The target is a PIN domain-containing protein from Halobacteria, possibly a single domain of it: MSRYTADGVAMARYLIDRLPPAVDELFERAEQGIDVIEAPTVTVSEAIWTTVNKKEIAGVTVDTTPNAVLRGLVNDGPVQIAPADEQDLAVAGSLIDHYTLHDALLIANHRVRGTEAVITKDEAFASEATVWR

The starting binder is a 119-residue nanobody: QVQLQESGGGLVQAGGSLRLSCAASGIDFRIVAAAWYRQTPGKQRERIAIISISGRTDYVDSVKGRFTISRDDAKNTMYLQMNSLIPEDTAVYYCNLIRRFRGLNLHFWGRGTQVTVSS

The two are predicted to dock like this:
């Protein structure tokens, strides 16, 4: 059983069927309970914001509500919310010279939770194990 | 990926008929609802007909009894039969497919086809 930390773009792409094949397989395995996909509150919030407020994501026009997004990701979907705590904040604080606050919180959550990799298309995370293929 | 191509537009005299087609690739028609929209210059695009996955249809009042939406899922194509055309039907007509996926409505649009009805 492998555990992964998802960013907001990955979760938005999951909802609209626009994941690369290897990431799509990770989400499918998480739906089957074989692997675990976690996300900190900040990236879940980003996924909600993006899918509700952007007119187009990856070539797809999306019509949805915040509750439908949360249900699709968490209640009926494979994502487990991993809330940040004070340890997350301390680790994020050590990262702010290199990353935005949002990315620092994502990386901190990944490290504190001990997940195998961050699911992200952002190559700026070169110091972390990442998955986007 | 998903591509939609409208055809069948053109110039027609009032009282005439046209049949619009929308052919789709990269998406399975069996999982989508389909709709026709139209737009005149300076106005918002309006939905004039919709056909559900199960084949149930709905129309705006201005086209009821004159227009018929239909679908052929084996050909990944939907149609709009337009009868008794009037100059007010002059517009660009757009194909729209709606896929319900993971609780969201995902919309795909064609480029549009011009219909001009002369008096």

Numbering runs sequentially along each chain, without an antibody scheme. All structures here are computer models, and the effects on binding are predicted from them rather than measured.

The site combines a helix end and loop (target Y14 to R18), helical E31, and a strand running into a loop (V60 to T64). The binder meets it with CDR3. Binder R99 and R102 form salt bridges with target D17 and E31, while F101, L104, L106 and F108 lie against largely nonpolar surface. Binder N105 and H107 hydrogen-bond to the target strand, backbone to backbone.

Each design is built on, and compared with, the best so far, called the reference.

## Design 1: F101V+H107N

Binder F101 rests against target L15, I16 and D17, and H107 both touches T61 and bonds to its backbone. Once F101V+H107N is introduced, the nanobody is predicted to become a much weaker binder. No reliable pose emerges, so new contacts cannot be read. Both replacements are smaller and probably cover less of the target. The starting binder remains the reference.

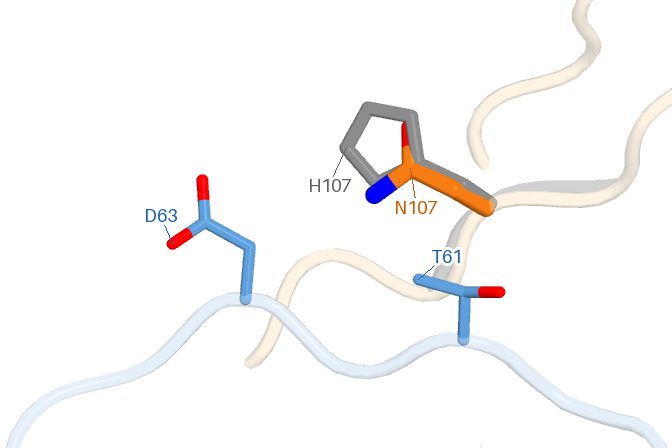
H107N is shown near target T61 and D63, with the old side chain gray, the new one orange and target residues blue. Dashes in these pictures mark polar contacts in a single prediction; the text counts only contacts that most of the models share.

## Design 2: L104A+N105V+F108N

Binder L104 lies against target L15, V62 and T64, N105 bonds to the D63 backbone, and F108 sits on V60. With these changes, the modelled association is favored over the reference, and all three are carried forward.

V105 keeps the backbone bond, while A104 only grazes target V62 to T64 and N108 brushes R18 and V60. New contacts appear elsewhere: binder Q1 meets target R18, the G103 backbone bonds to T64, and W109 bonds to T61. Less bulk may let the loop settle along the strand, a shape that suits valine, but no single change can take the credit.

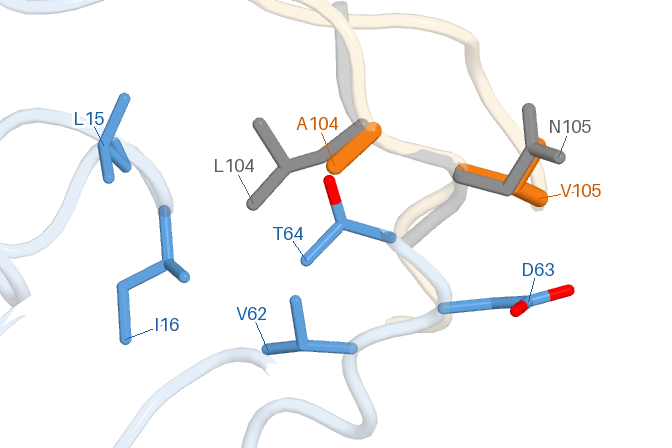
L104A and N105V are shown with target L15, I16 and V62 to T64.

## Design 3: R99P+N108P

Binder R99 pairs with target D17, and N108 lightly contacts R18 and V60. The thing to know about R99P+N108P is that it greatly weakens the predicted interaction. The binder cannot be placed with confidence. Proline has no charge to offer D17, and its rigid backbone may distort both ends of the loop. The reference stands.

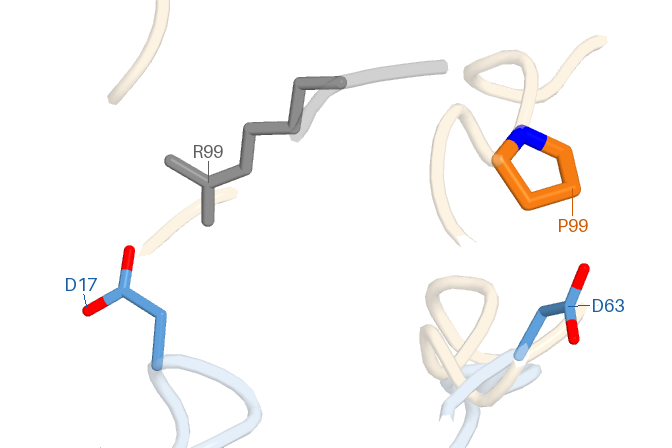
R99P is laid onto the earlier pose, with target D17 and D63.

## Design 4: R99N+V105R

Binder R99 supplies the salt bridge to target D17, and V105 the backbone bond to D63. Once both are changed, the model gives a far weaker binder, with no dependable pose, and the changes are dropped. Asparagine is short and neutral, and an arginine elsewhere in the loop apparently does not make up for the one removed.

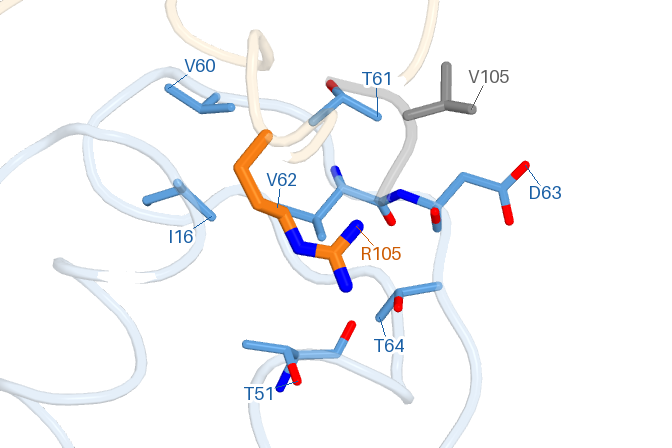
V105R is laid onto the earlier pose, with target I16, T51 and V60 to T64.

## Design 5: I53T+R100A

Neither binder I53, in CDR2, nor R100, in CDR3, touches the target consistently. For the binder carrying I53T+R100A, the predicted association is favored over the reference, so this becomes the new reference. The new residues make no lasting contact either, leaving the gain unexplained. Still, the binder can evidently spare this arginine.

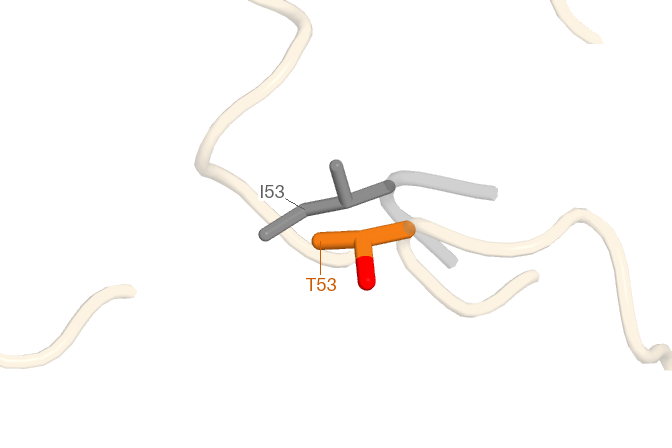
I53T is shown, with no target residue close enough to draw.

## Design 6: R99Y+N108F

Binder R99 bridges to target D17, while N108 skims R18 and V60 at a position that began as phenylalanine. This pair sharply weakens the computed interaction and is not kept.

Here a pose is available. Y99 has no stable contact, F108 only grazes target R18, and the binder's Q1 contact with R18 and W109 bond to T61 both vanish. Losing the charge pair is a likely cost, and the ring at 108 may also push its neighbors away.

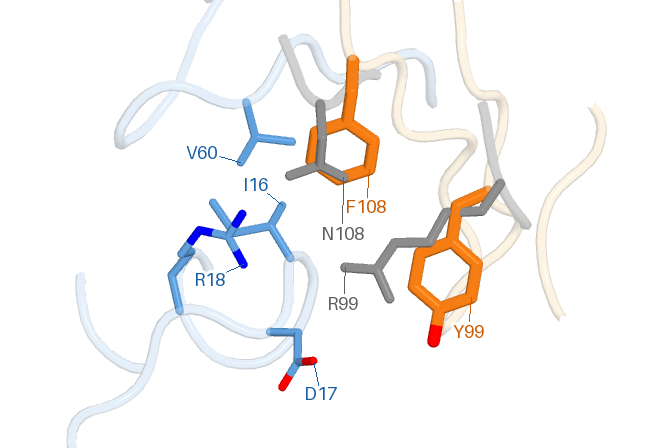
N108F and R99Y are shown with target I16, D17, R18 and V60.

## Design 7: G103L+N108W

Binder G103 bonds through its backbone to target T64, and N108 sits lightly by R18 and V60. Once G103L+N108W is introduced, predicted binding becomes much weaker, and the reference is unchanged.

L103 now lies against target R71 and W108 against V60, but the T64 bond is gone, along with the binder's Q1 and W109 contacts. Those last contacts are also absent in both posed binders with F108, suggesting that a large ring here interferes. Added nonpolar contact need not repay lost hydrogen bonds.

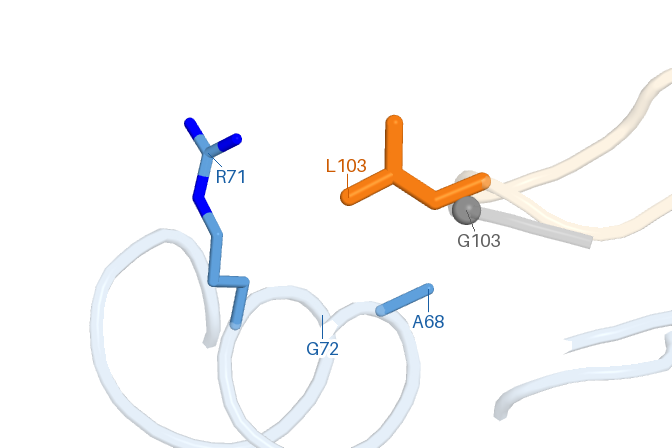
G103L is shown with target A68, R71 and G72.

## Design 8: L106R+N108V

Binder L106 nestles among target I16, V60 and V62, and N108 is at the edge of V60 and R18. With these changes, the modelled association is strongly disfavored relative to the reference, which stays. No credible pose is found. The likeliest problem is arginine's charge, which is costly to bury among hydrophobic side chains.

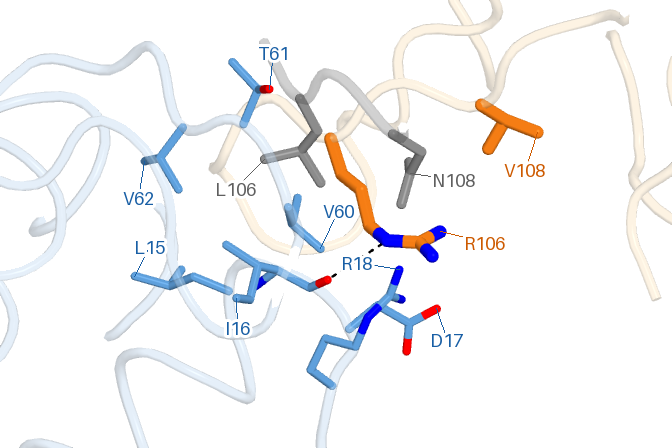
L106R and N108V are shown with target L15 to R18 and V60 to V62.

## Design 9: R99Y+F101I+L106F

Binder R99 pairs with target D17, F101 covers L15 to D17, and L106 contacts I16, V60 and V62. Together these changes greatly weaken the predicted interaction and are discarded. The pose is uncertain. Positions 101 and 106 stay hydrophobic but change shape, though losing the salt bridge could be enough to explain the result.

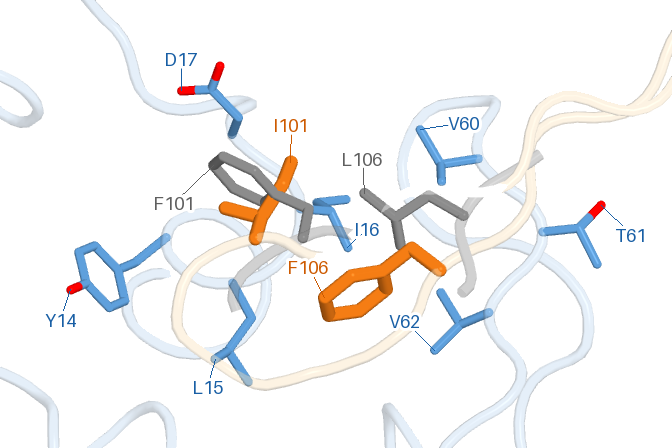
L106F and F101I are shown with target Y14 to D17 and V60 to V62.

## Design 10: R102Q+A104V+V105W

Binder R102 bridges to target E31, bonds to the Y14 backbone and leans on Y14 and L15. A104 skims V62 to T64, and V105 bonds to D63. Once these changes are introduced, the nanobody is expected to bind far more weakly, so the reference holds. The model settles on no clear pose. Glutamine lacks arginine's charge and reach, and the added bulk at 104 and 105 may crowd the strand.

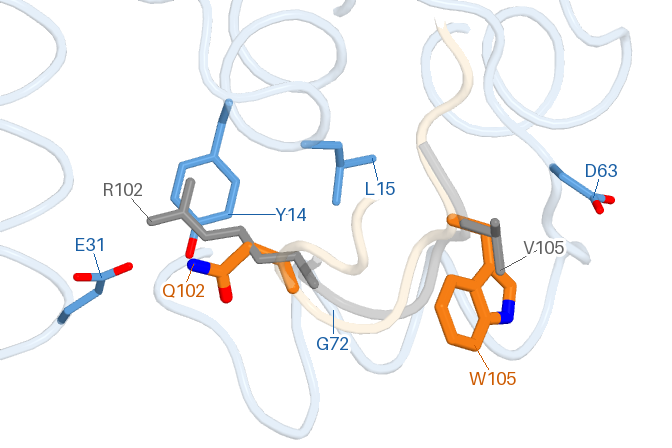
R102Q and V105W are shown with target Y14, L15, E31, D63 and G72.

## Design 11: F101K+V105K

Binder F101 lies over target L15 to D17, and V105 pairs with the D63 backbone. For the binder carrying both lysines, the computed association is heavily disfavored, and neither is kept. No trustworthy pose results. Although target D17 and D63 are acidic, the original contacts involve packing and backbone bonding, which extra positive charge probably does not replace.

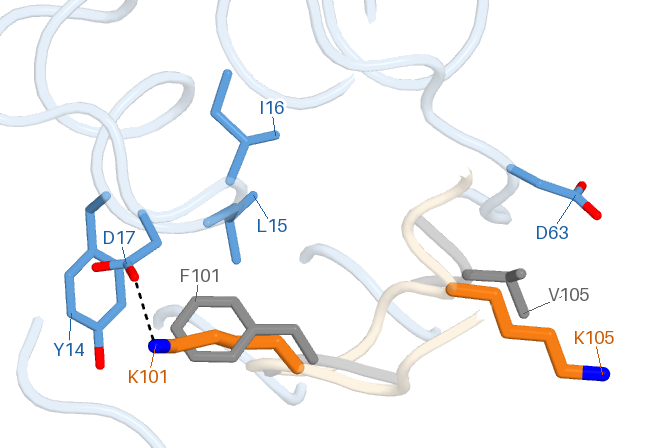
F101K and V105K are shown with target Y14 to D17 and D63.

## Design 12: A34L+T57A

Binder A34, in CDR1, and T57, in CDR2, have no regular contact with the target. What matters about A34L+T57A is that it strengthens the predicted interaction, and both changes join the reference. L34 and A57 also stay off the interface. They might alter how the nanobody supports CDR3, but the contacts offer no explanation.

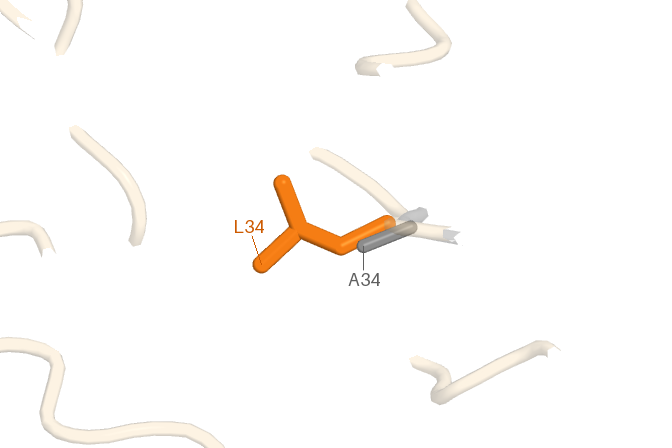
A34L is shown, with no target residue near enough to draw.

## Design 13: F101W+R102L+G103S

Binder F101 covers target L15 to D17, R102 engages Y14, L15 and E31, and G103 bonds to T64. Once this stretch is changed, the model predicts a much weaker binder, with no convincing pose. Leucine's side chain can form neither the salt bridge nor a hydrogen bond, and the larger residues flanking it may strain the loop. The reference is retained.

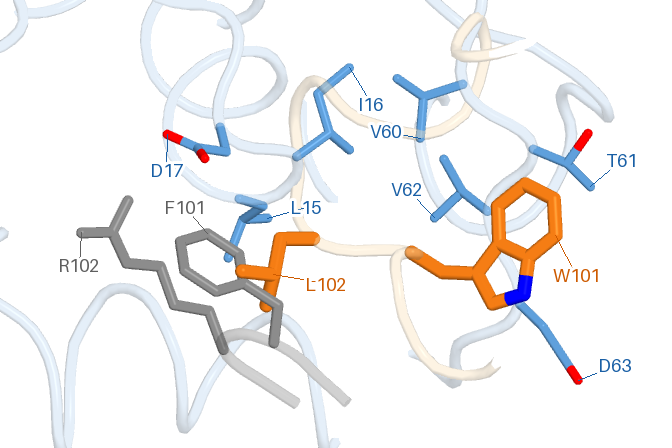
R102L and F101W are laid onto the earlier pose, with target L15 to D17 and V60 to D63.

## Design 14: R99L+A104E+N108H

Binder R99 pairs with target D17, while A104 and N108 make only glancing contacts, around V62 to T64 and at R18 and V60 respectively. The predicted association is strongly disfavored relative to the reference, and the changes are dropped. Placement is unreliable. The salt bridge is again removed, and E104 may be repelled by target D63.

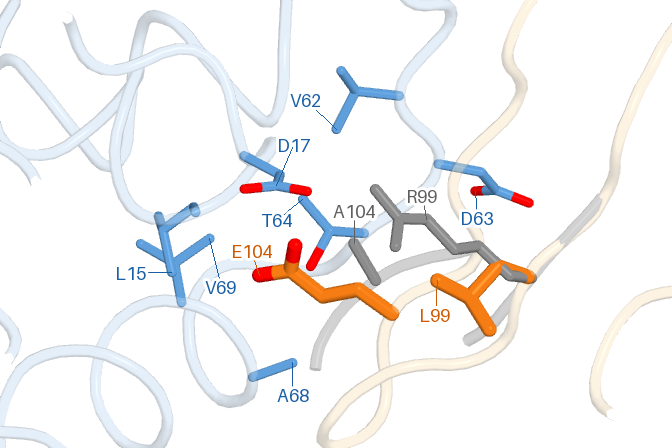
A104E and R99L are laid onto the earlier pose, with target residues including D17 and V62 to T64.

## Design 15: F101L+G103R+L106T

Binder F101 rests on target L15 to D17, G103 bonds to T64, and L106 sits among I16, V60 and V62. This combination greatly weakens the modelled interaction and is not adopted. With no secure pose, the cause is inferred: both hydrophobic contacts probably shrink, and the loop loses glycine's flexibility.

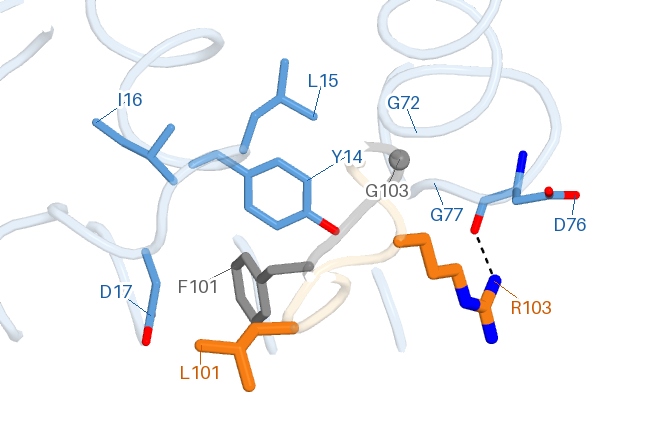
F101L and G103R are shown with target Y14 to D17, G72, D76 and G77.

## Design 16: F101Y+L106M+H107N

Binder F101 contacts target L15 to D17, L106 contacts I16, V60 and V62, and H107 lies along T61. Once these changes are introduced, predicted binding becomes far weaker, the pose is unresolved, and the reference stays. Tyrosine and methionine are mild substitutions, so the fit may be exacting, but H107N, shared with design 1, could equally be responsible.

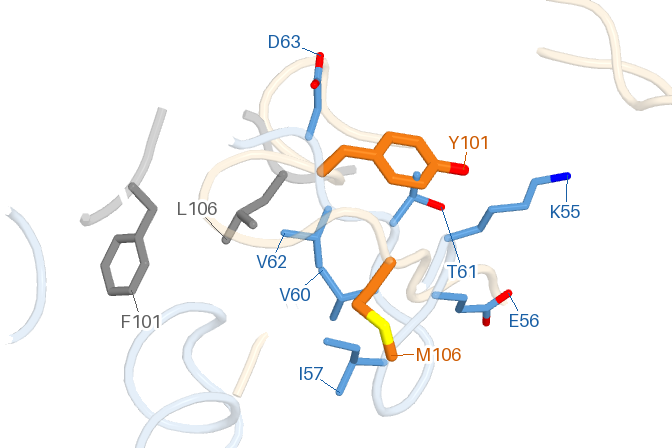
F101Y and L106M are laid onto the earlier pose, with target K55 to I57 and V60 to D63.

## What the target wants

The best binder is design 12, which carries A34L+I53T+T57A+R100A+L104A+N105V+F108N: QVQLQESGGGLVQAGGSLRLSCAASGIDFRIVALAWYRQTPGKQRERIAIISTSGRADYVDSVKGRFTISRDDAKNTMYLQMNSLIPEDTAVYYCNLIRAFRGAVLHNWGRGTQVTVSS

It is predicted to bind far better than the starting nanobody, although its modelled interface is only moderately confident.

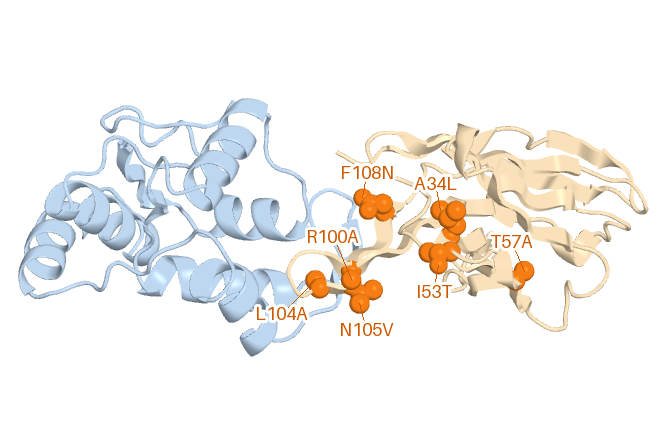
The final complex shows the target in pale blue, the binder in pale orange and the changed side chains as orange spheres.

The predictions favor arginines at binder 99 and 102, facing target D17 and E31. They favor phenylalanine at 101 over target L15 and I16, and leucine at 106 among I16, V60 and V62. Along the target strand, they favor hydrogen bonds from binder G103 to T64, V105 to D63, and H107 and W109 to T61. Binder Q1 and the V2 backbone add contacts with target R18.

Small residues at binder 104 and 108, with valine at 105, are favored as a set, and changes away from the interface can help for reasons the contacts do not reveal. The predictions argue against removing either salt bridge, putting charge on the hydrophobic patch, or adding bulk at 103 or 108. Since every design changes several residues at once, these preferences are inferences from combinations.